# Shaping a minibinder against a metallo-beta-lactamase domain protein

The target is a metallo-beta-lactamase domain-containing protein from Pseudomonadota, and the sequence used here may be just one of its domains. The binding site is a patch of loops and helical segments where acidic side chains lie beside aromatic and aliphatic ones.

Target sequence: MRVAKDWYGVETLGEGVSRIHEIHVADWLRCNIWHVQGRDRDLIIDTGMGLRPLVEEVARLGDRPITAIMTHSHFDHSAGLHQFHDRCGHHTEAEIIAHPDAANTVADTGYVRAETFTALPWEGFSHDQFEVKPAPLTRLLDEGDVVDLGDRAFKVFHLPGHSPGSIALYEAATGLLFSGDVVYDGALIDDLYHSEAEVLKESHARLRELPVTRVHAGHFESFGQDRMIEIIDEYLAGGRRVGDPDAWIAGEMNKESKNG

Starting minibinder, 87 residues: MPLTAEELFAAIDELAAALERKYPDSSDWRRRDAQMKLNWLRRKLRENGTLTLNQLASAIDMAENRGLDDTPAYERVKRQYAAVARQ

Predicted starting complex, target first:
Amino acid sequence: MRVAKDWYGVETLGEGVSRIHEIHVADWLRCNIWHVQGRDRDLIIDTGMGLRPLVEEVARLGDRPITAIMTHSHFDHSAGLHQFHDRCGHHTEAEIIAHPDAANTVADTGYVRAETFTALPWEGFSHDQFEVKPAPLTRLLDEGDVVDLGDRAFKVFHLPGHSPGSIALYEAATGLLFSGDVVYDGALIDDLYHSEAEVLKESHARLRELPVTRVHAGHFESFGQDRMIEIIDEYLAGGRRVGDPDAWIAGEMNKESKNG
Amino acid sequence: MPLTAEELFAAIDELAAALERKYPDSSDWRRRDAQMKLNWLRRKLRENGTLTLNQLASAIDMAENRGLDDTPAYERVKRQYAAVARQ
């Protein structure tokens, strides 16, 4: 397997929002890294797997002041957080990201495997070398806190259940919602060691009532309010669950082979 | 020789007891986080009658990171991992 020349892809979506993604991480794991431009500073929401330097390799991030937020401490969202000076997240997951290991970041659940990567981030990399580096939070967030970019403000929603400290960021002026893994257009995960499915249902009930124009989720394509409600209702009806990770990954890899 | 479900439950219980001895303060985040992992493993074992390679690896990683790798239960979990990996 060759070393990748380019690691990050960038898609500009309007309203000062771009999606950054790790092009050599399999689409069944790849998280969305959201870049939001503001007057006084930019916002990065989630950070990917931390395998290549984001600011150096994504030119639009240049010398701008950046606030980086993890929506939760799972490895595919938090592993690049150490690369940023200003690091935010929910207080209930602060100890995890200050003292990360494979177990508490759920990197030990089988999603990090040889098939996860289609190119190497550097010569001699093996998936066994993947680790989340310590990234103590510089600001602890809670429900109702505001992340202010000067001309834009994002309200923090604490929406636990996928993880104890899962948050979403909501800009009321535009109706934009950055949902992390609370909701995305794919199979949802509610059975990790610190997940609570009943709590996730309560979080979904709150989210279902929120007026949104666009959901920029932790995985997969963005969607509108009607699709958000449809995803939530399908989950509440017993669908859209990952279940056994190994079986689900095998199914996803089979779909990629047939489509590819 | 693979462990039975009963033997795996016993190993989890032994790790939980060792965790409480090592971290006697119930408010210690290391204890709370590791206890959530052990509870999850117990739930998976109850649901499925066994533990997968990834679940066994998770038990091994937690035990090592929390200093519980000096217990007989840790050694049994490691042997189970090796046995399942050969199948």

Every structure and every effect on binding described here comes from a computational model's assessment of the interface, and none is measured.

At the start, the binder's W29 reaches from a loop to rest on target E95 and H99. Binder helix 2 lies against the target loop running from D191 to H194, while helix 3 faces target D101, D108 and T109. Each step makes one or two swaps in the binder, always starting from the best design so far, called the template, and is judged against it.

## The middle of helices 2 and 3

Q: What does S58A, which removes a hydroxyl group from helix 3, do to the design?

A: It is predicted to diminish binding sharply, so the starting design remains the template. S58 makes a hydrogen bond to target D108, which an alanine side chain cannot do. That bond may be an important anchor, but the variant cannot be placed on the target with confidence, so its contacts are unknown.

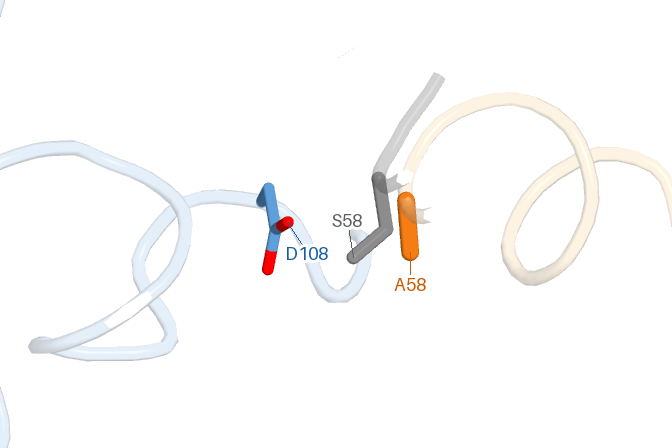
The S58A swap near target D108, with the old side chain in gray, the new one in orange and the target in blue. Throughout, dashed lines are the polar contacts of just the one model drawn; a bond that most other predictions lack is treated as absent in the text.

Q: How does the design fare with K37I, which replaces a lysine in helix 2 with isoleucine?

A: The variant is a far better predicted binder and becomes the template. The lysine rests against target Y193, and the isoleucine keeps that contact while also reaching target A103. A branched, nonpolar side chain probably fits between the tyrosine ring and the alanine methyl better than a flexible, charged one.

The neighbours adjust too. Binder D33 gives up its hydrogen bond to target Y193 and now bonds to and rests on target N104, while binder N65 loses its hydrogen bond to target D101.

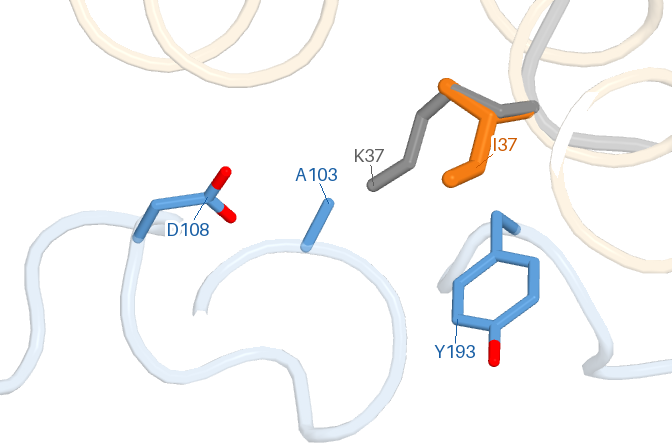
The K37I swap, with target A103, D108 and Y193.

Q: With I37 in place, what comes of D61S, an aspartate-to-serine swap in helix 3?

A: The swap is computed to be strongly unfavorable and is dropped. D61 sits close to target D108, so removing its negative charge might look like relief from repulsion. But D61 also packs against that residue, whereas serine only grazes target A102, A103 and D108. The lost packing may matter more than any repulsion relieved.

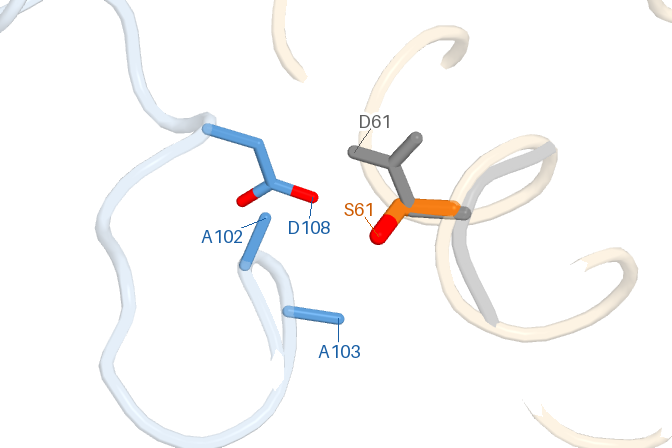
The D61S swap, with target A102, A103 and D108.

Q: What happens when that serine is paired with a threonine in helix 2, as D33T+D61S?

A: This is a much poorer predicted binder than the template, and neither swap is kept. T33 loses the aspartate's hydrogen bond and packing with target N104 and merely brushes target I96. S61 again makes only glancing contact.

Elsewhere, binder R32 gains a salt bridge to target E95, and binder S58 gains a backbone hydrogen bond with target D108, but these evidently do not compensate. Since D61S is damaging alone, the effect of D33T cannot be read from this pair.

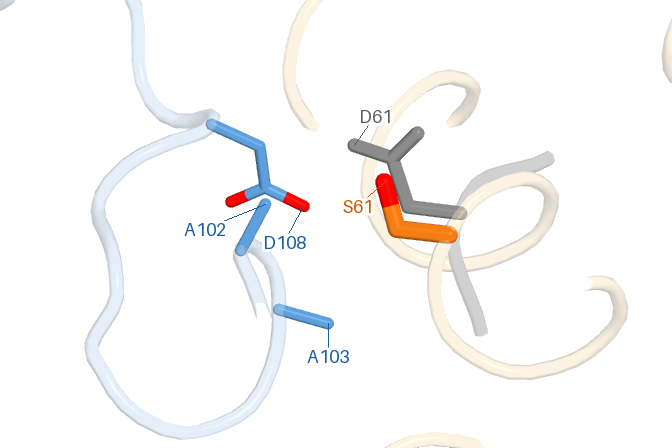
The D61S swap from D33T+D61S, with target A102, A103 and D108.

## Along helix 2

Q: K44M puts an uncharged methionine in place of a lysine late in helix 2. What is the effect?

A: Binding is predicted to diminish, and the template keeps its lysine. K44 forms a salt bridge with target D191. Methionine is similarly long and flexible but finds no lasting contact with the target, which suggests that the charged tip is what makes this position useful.

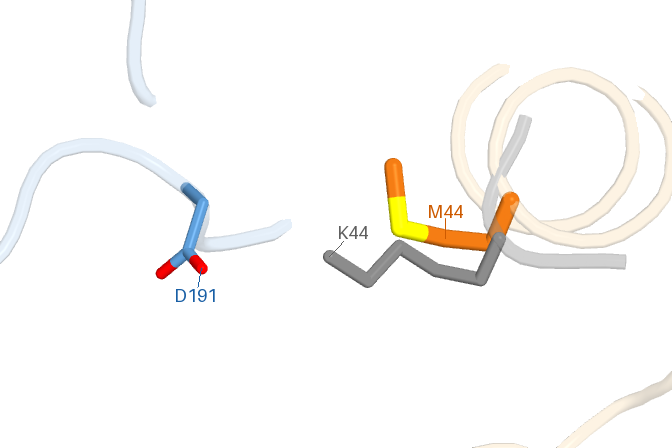
The K44M swap beside target D191.

Q: Where does I37V, which shortens the side chain by one carbon, leave the design?

A: It leaves a far poorer predicted binder, so I37 stays. Isoleucine touches both A103 and Y193 on the target. Valine is also nonpolar and branched but may be too short to span them. The variant has no reliable modelled placement against which to check that idea.

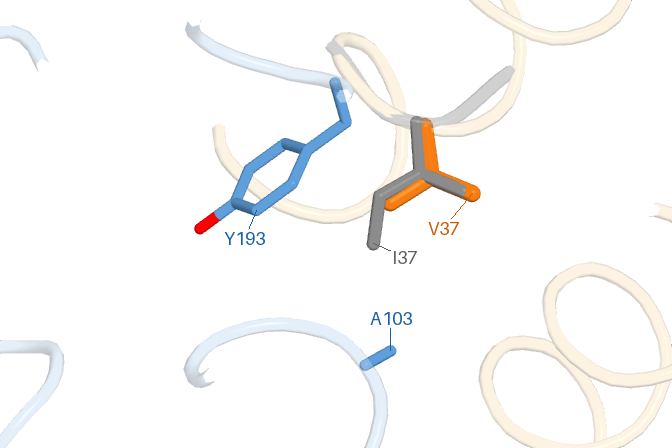
The I37V swap, with target A103 and Y193.

Q: What follows from D33A, which trims an aspartate early in helix 2 to a methyl group?

A: The swap is computed to be highly unfavorable, and the template is unchanged. D33 lies against target N104 and forms a hydrogen bond with it, and alanine has no polar group to do the same. Losing that bond is a plausible cause, although how the variant would sit on the target is uncertain.

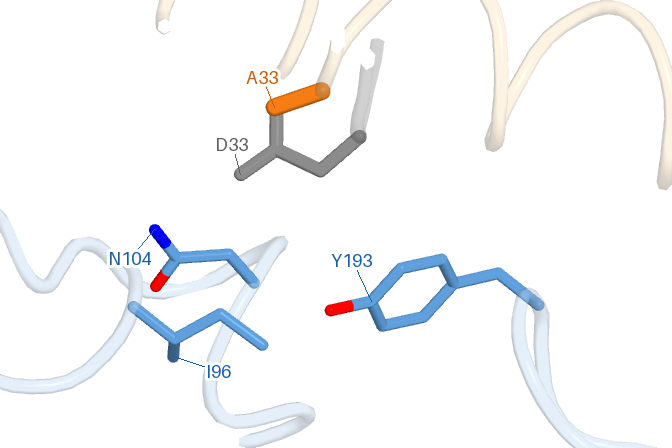
The D33A swap, with target I96, N104 and Y193.

## Polar side chains toward the helix ends

Q: How does N54M, from asparagine to methionine early in helix 3, turn out?

A: It is predicted to diminish binding greatly and is set aside. In the template, N54 packs against target T109 and makes hydrogen bonds to the backbone of that residue and to target D246. Methionine preserves only the packing. The position appears to depend on the amide's hydrogen bonding, which nonpolar bulk cannot replace.

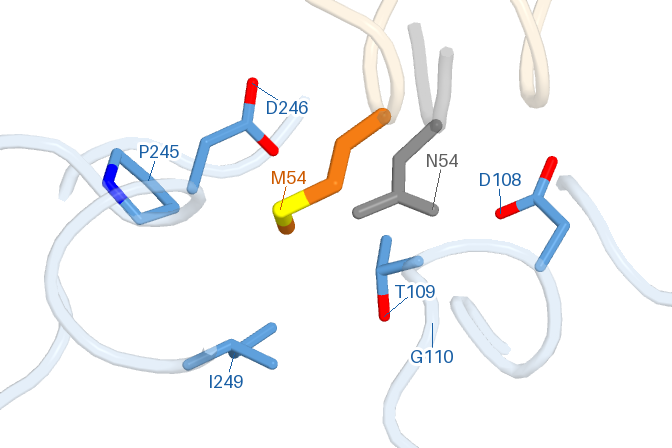
The N54M swap, with target residues including T109, G110 and D246.

Q: R43Y+R66N replaces an arginine in helix 2 with tyrosine and one in helix 3 with asparagine. What results?

A: The pair gives a much poorer predicted binder, so both arginines stay. R43 forms a salt bridge with target D191, as R66 does with target D101, and neutral replacements cannot pair with those charges in the same way. The variant's position on the target is too uncertain to describe, and the loss cannot be assigned to either swap alone.

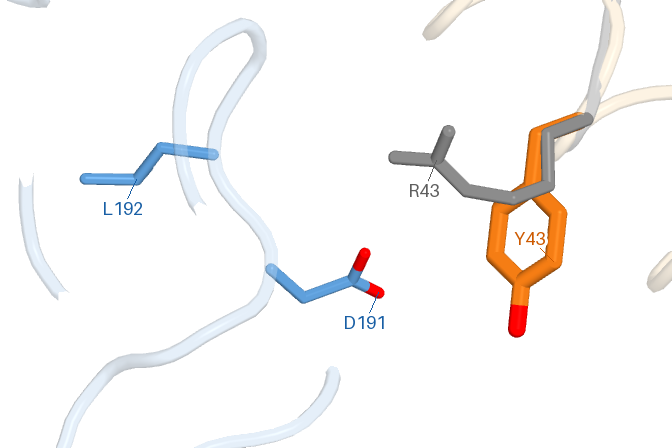
The R43Y swap near target D191 and L192, with the variant laid onto the template's pose.

## Facing the target's D191 loop

Q: What does K44R, which exchanges one positive side chain for another, bring?

A: It is computed to be unfavorable, and lysine is retained. The salt bridge from K44 to target D191 gives way to a hydrogen bond from arginine to that residue's backbone. Taken with K44M, this suggests that the position needs a positive charge delivered with the right reach and shape to meet the carboxylate.

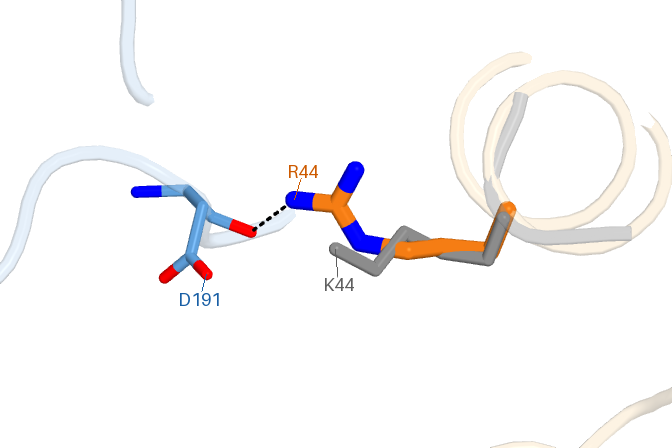
The K44R swap beside target D191.

Q: And W40F, which exchanges one aromatic side chain for another in helix 2?

A: Binding is predicted to diminish steeply, so W40 stays. Both side chains lie against target L192 and Y193, but only tryptophan has a ring NH to donate a hydrogen bond to the backbone of target D191. That bond, perhaps with the larger ring, seems to help hold the helix in place.

In keeping with that reading, binder D33 loses its hold on target N104. New hydrogen bonds from binder S58 to target D108, involving the backbone, and from binder N65 to target D101 do not make up the difference.

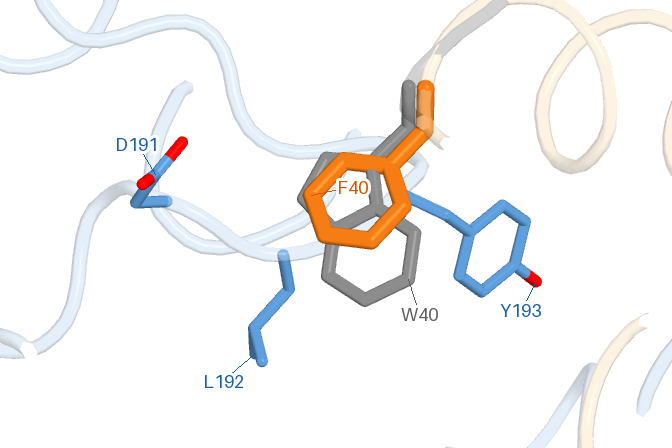
The W40F swap, with target D191, L192 and Y193.

## Along the target's D101 to T109 stretch

Q: A57R+N65S lengthens one side chain in helix 3 and shortens another. How does it compare with the template?

A: The pair is predicted to boost binding, and both swaps join I37 in a new template. A57 hardly reaches target D108, whereas arginine packs against it, though without a modelled salt bridge. S65 keeps the asparagine's packing on target D101 and adds a hydrogen bond to it. Binder D61 also settles against target A102.

Helix 3 seems to fit this acidic stretch more closely, but neither swap is tested alone, so the credit belongs to the pair.

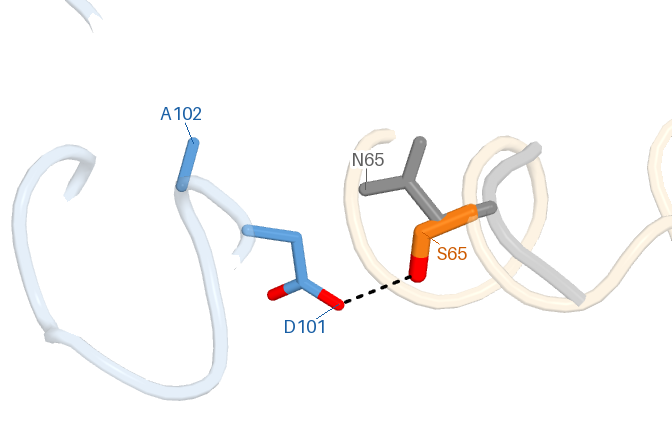
The N65S swap from A57R+N65S, with target D101 and A102.

Q: On this template, what is the effect of N54S+M62L, both in helix 3?

A: The combination is computed to be very unfavorable and is not carried forward. S54 still rests on target T109 but loses the hydrogen bonds to its backbone and to target D246. M62 only skims target A103, and leucine makes no consistent contact. Binder R32 gains a salt bridge to target E95 without rescuing the design.

The lost bonds echo N54M and hint that serine, although polar, is too short here. A contribution from M62L cannot be excluded.

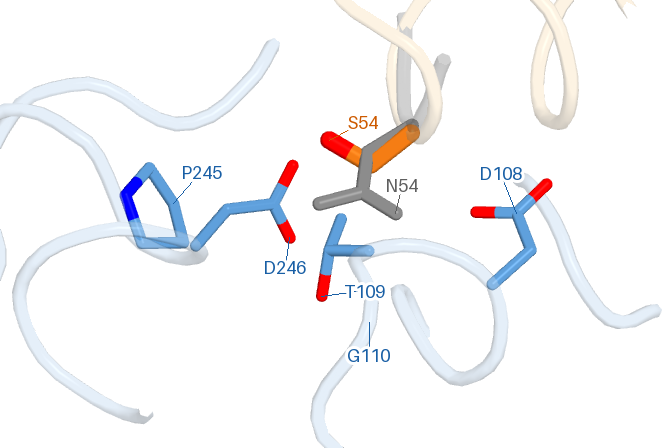
The N54S swap from N54S+M62L, with target residues including T109, G110 and D246.

Q: I37L+S58K places a leucine in helix 2 and a lysine in helix 3. How does it fare?

A: It is a poorer predicted binder, and the template stands. K58 turns the serine's hydrogen bond with target D108 into a salt bridge, while L37 keeps target Y193 but loses target A103. Binder D33 leaves target N104 and bonds to target Y193 again. Binder W40 gains a hydrogen bond to target D191, and binder N54 loses its bond to the backbone of target T109.

The changes that came with K37I are thus partly undone, which may outweigh the new salt bridge, though the effects of the two swaps cannot be separated.

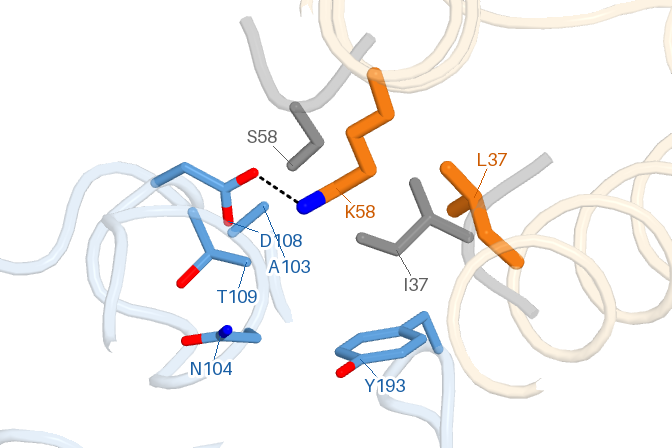
The I37L+S58K swaps, with target A103, N104, D108, T109 and Y193.

Q: What does M62S, from a long nonpolar side chain to a small polar one in helix 3, do?

A: Predicted binding is essentially unchanged, and the template keeps M62. Methionine and serine both make only light contact with target A103, so this position probably contributes little to the interface.

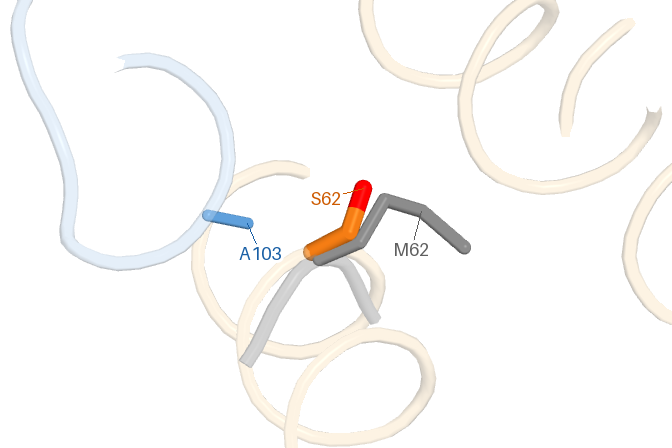
The M62S swap beside target A103.

## The interface as a whole

The best design carries K37I+A57R+N65S. It is a far better predicted binder than the starting design, and its interface is modelled with confidence.

Final sequence: MPLTAEELFAAIDELAAALERKYPDSSDWRRRDAQMILNWLRRKLRENGTLTLNQLRSAIDMAESRGLDDTPAYERVKRQYAAVARQ

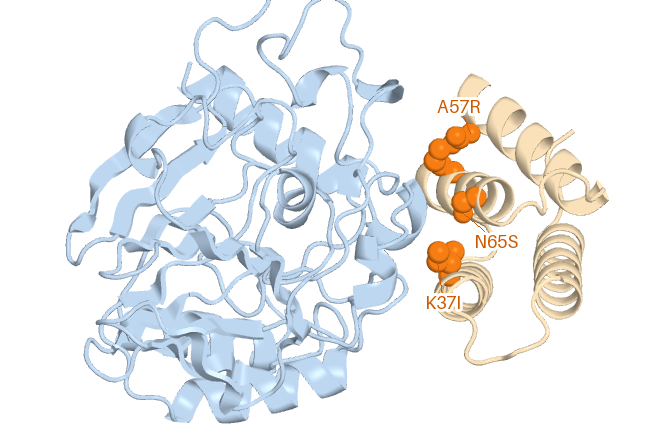
The final complex, with the target in pale blue, the binder in pale orange and the side chains that differ from the start as orange spheres.

On binder helix 2, the predictions favor an isoleucine at 37 spanning target A103 and Y193, and a tryptophan at 40 that both packs against and hydrogen-bonds to the target's D191 loop. These are flanked by an aspartate at 33 for target N104 and a lysine at 44 for target D191. Binder W29 and M36 add packing, although no swap tests them.

On helix 3, they favor polar side chains matched to the target's acidic surface: asparagine at 54 for target T109 and D246, serine at 58 for target D108, and aspartate at 61, which packs well despite the like charge nearby. Arginine at 57 and serine at 65 are favored as a pair, and binder R66 supplies a salt bridge to target D101. Position 62 accepts methionine or serine.

The predictions argue against stripping away hydrogen-bonding groups, neutralizing binder K44, or replacing binder R43 and R66 together. Even close relatives fare poorly, as valine at 37, phenylalanine at 40 and arginine at 44 show, so this target appears to want the right reach and shape as well as the right class of side chain.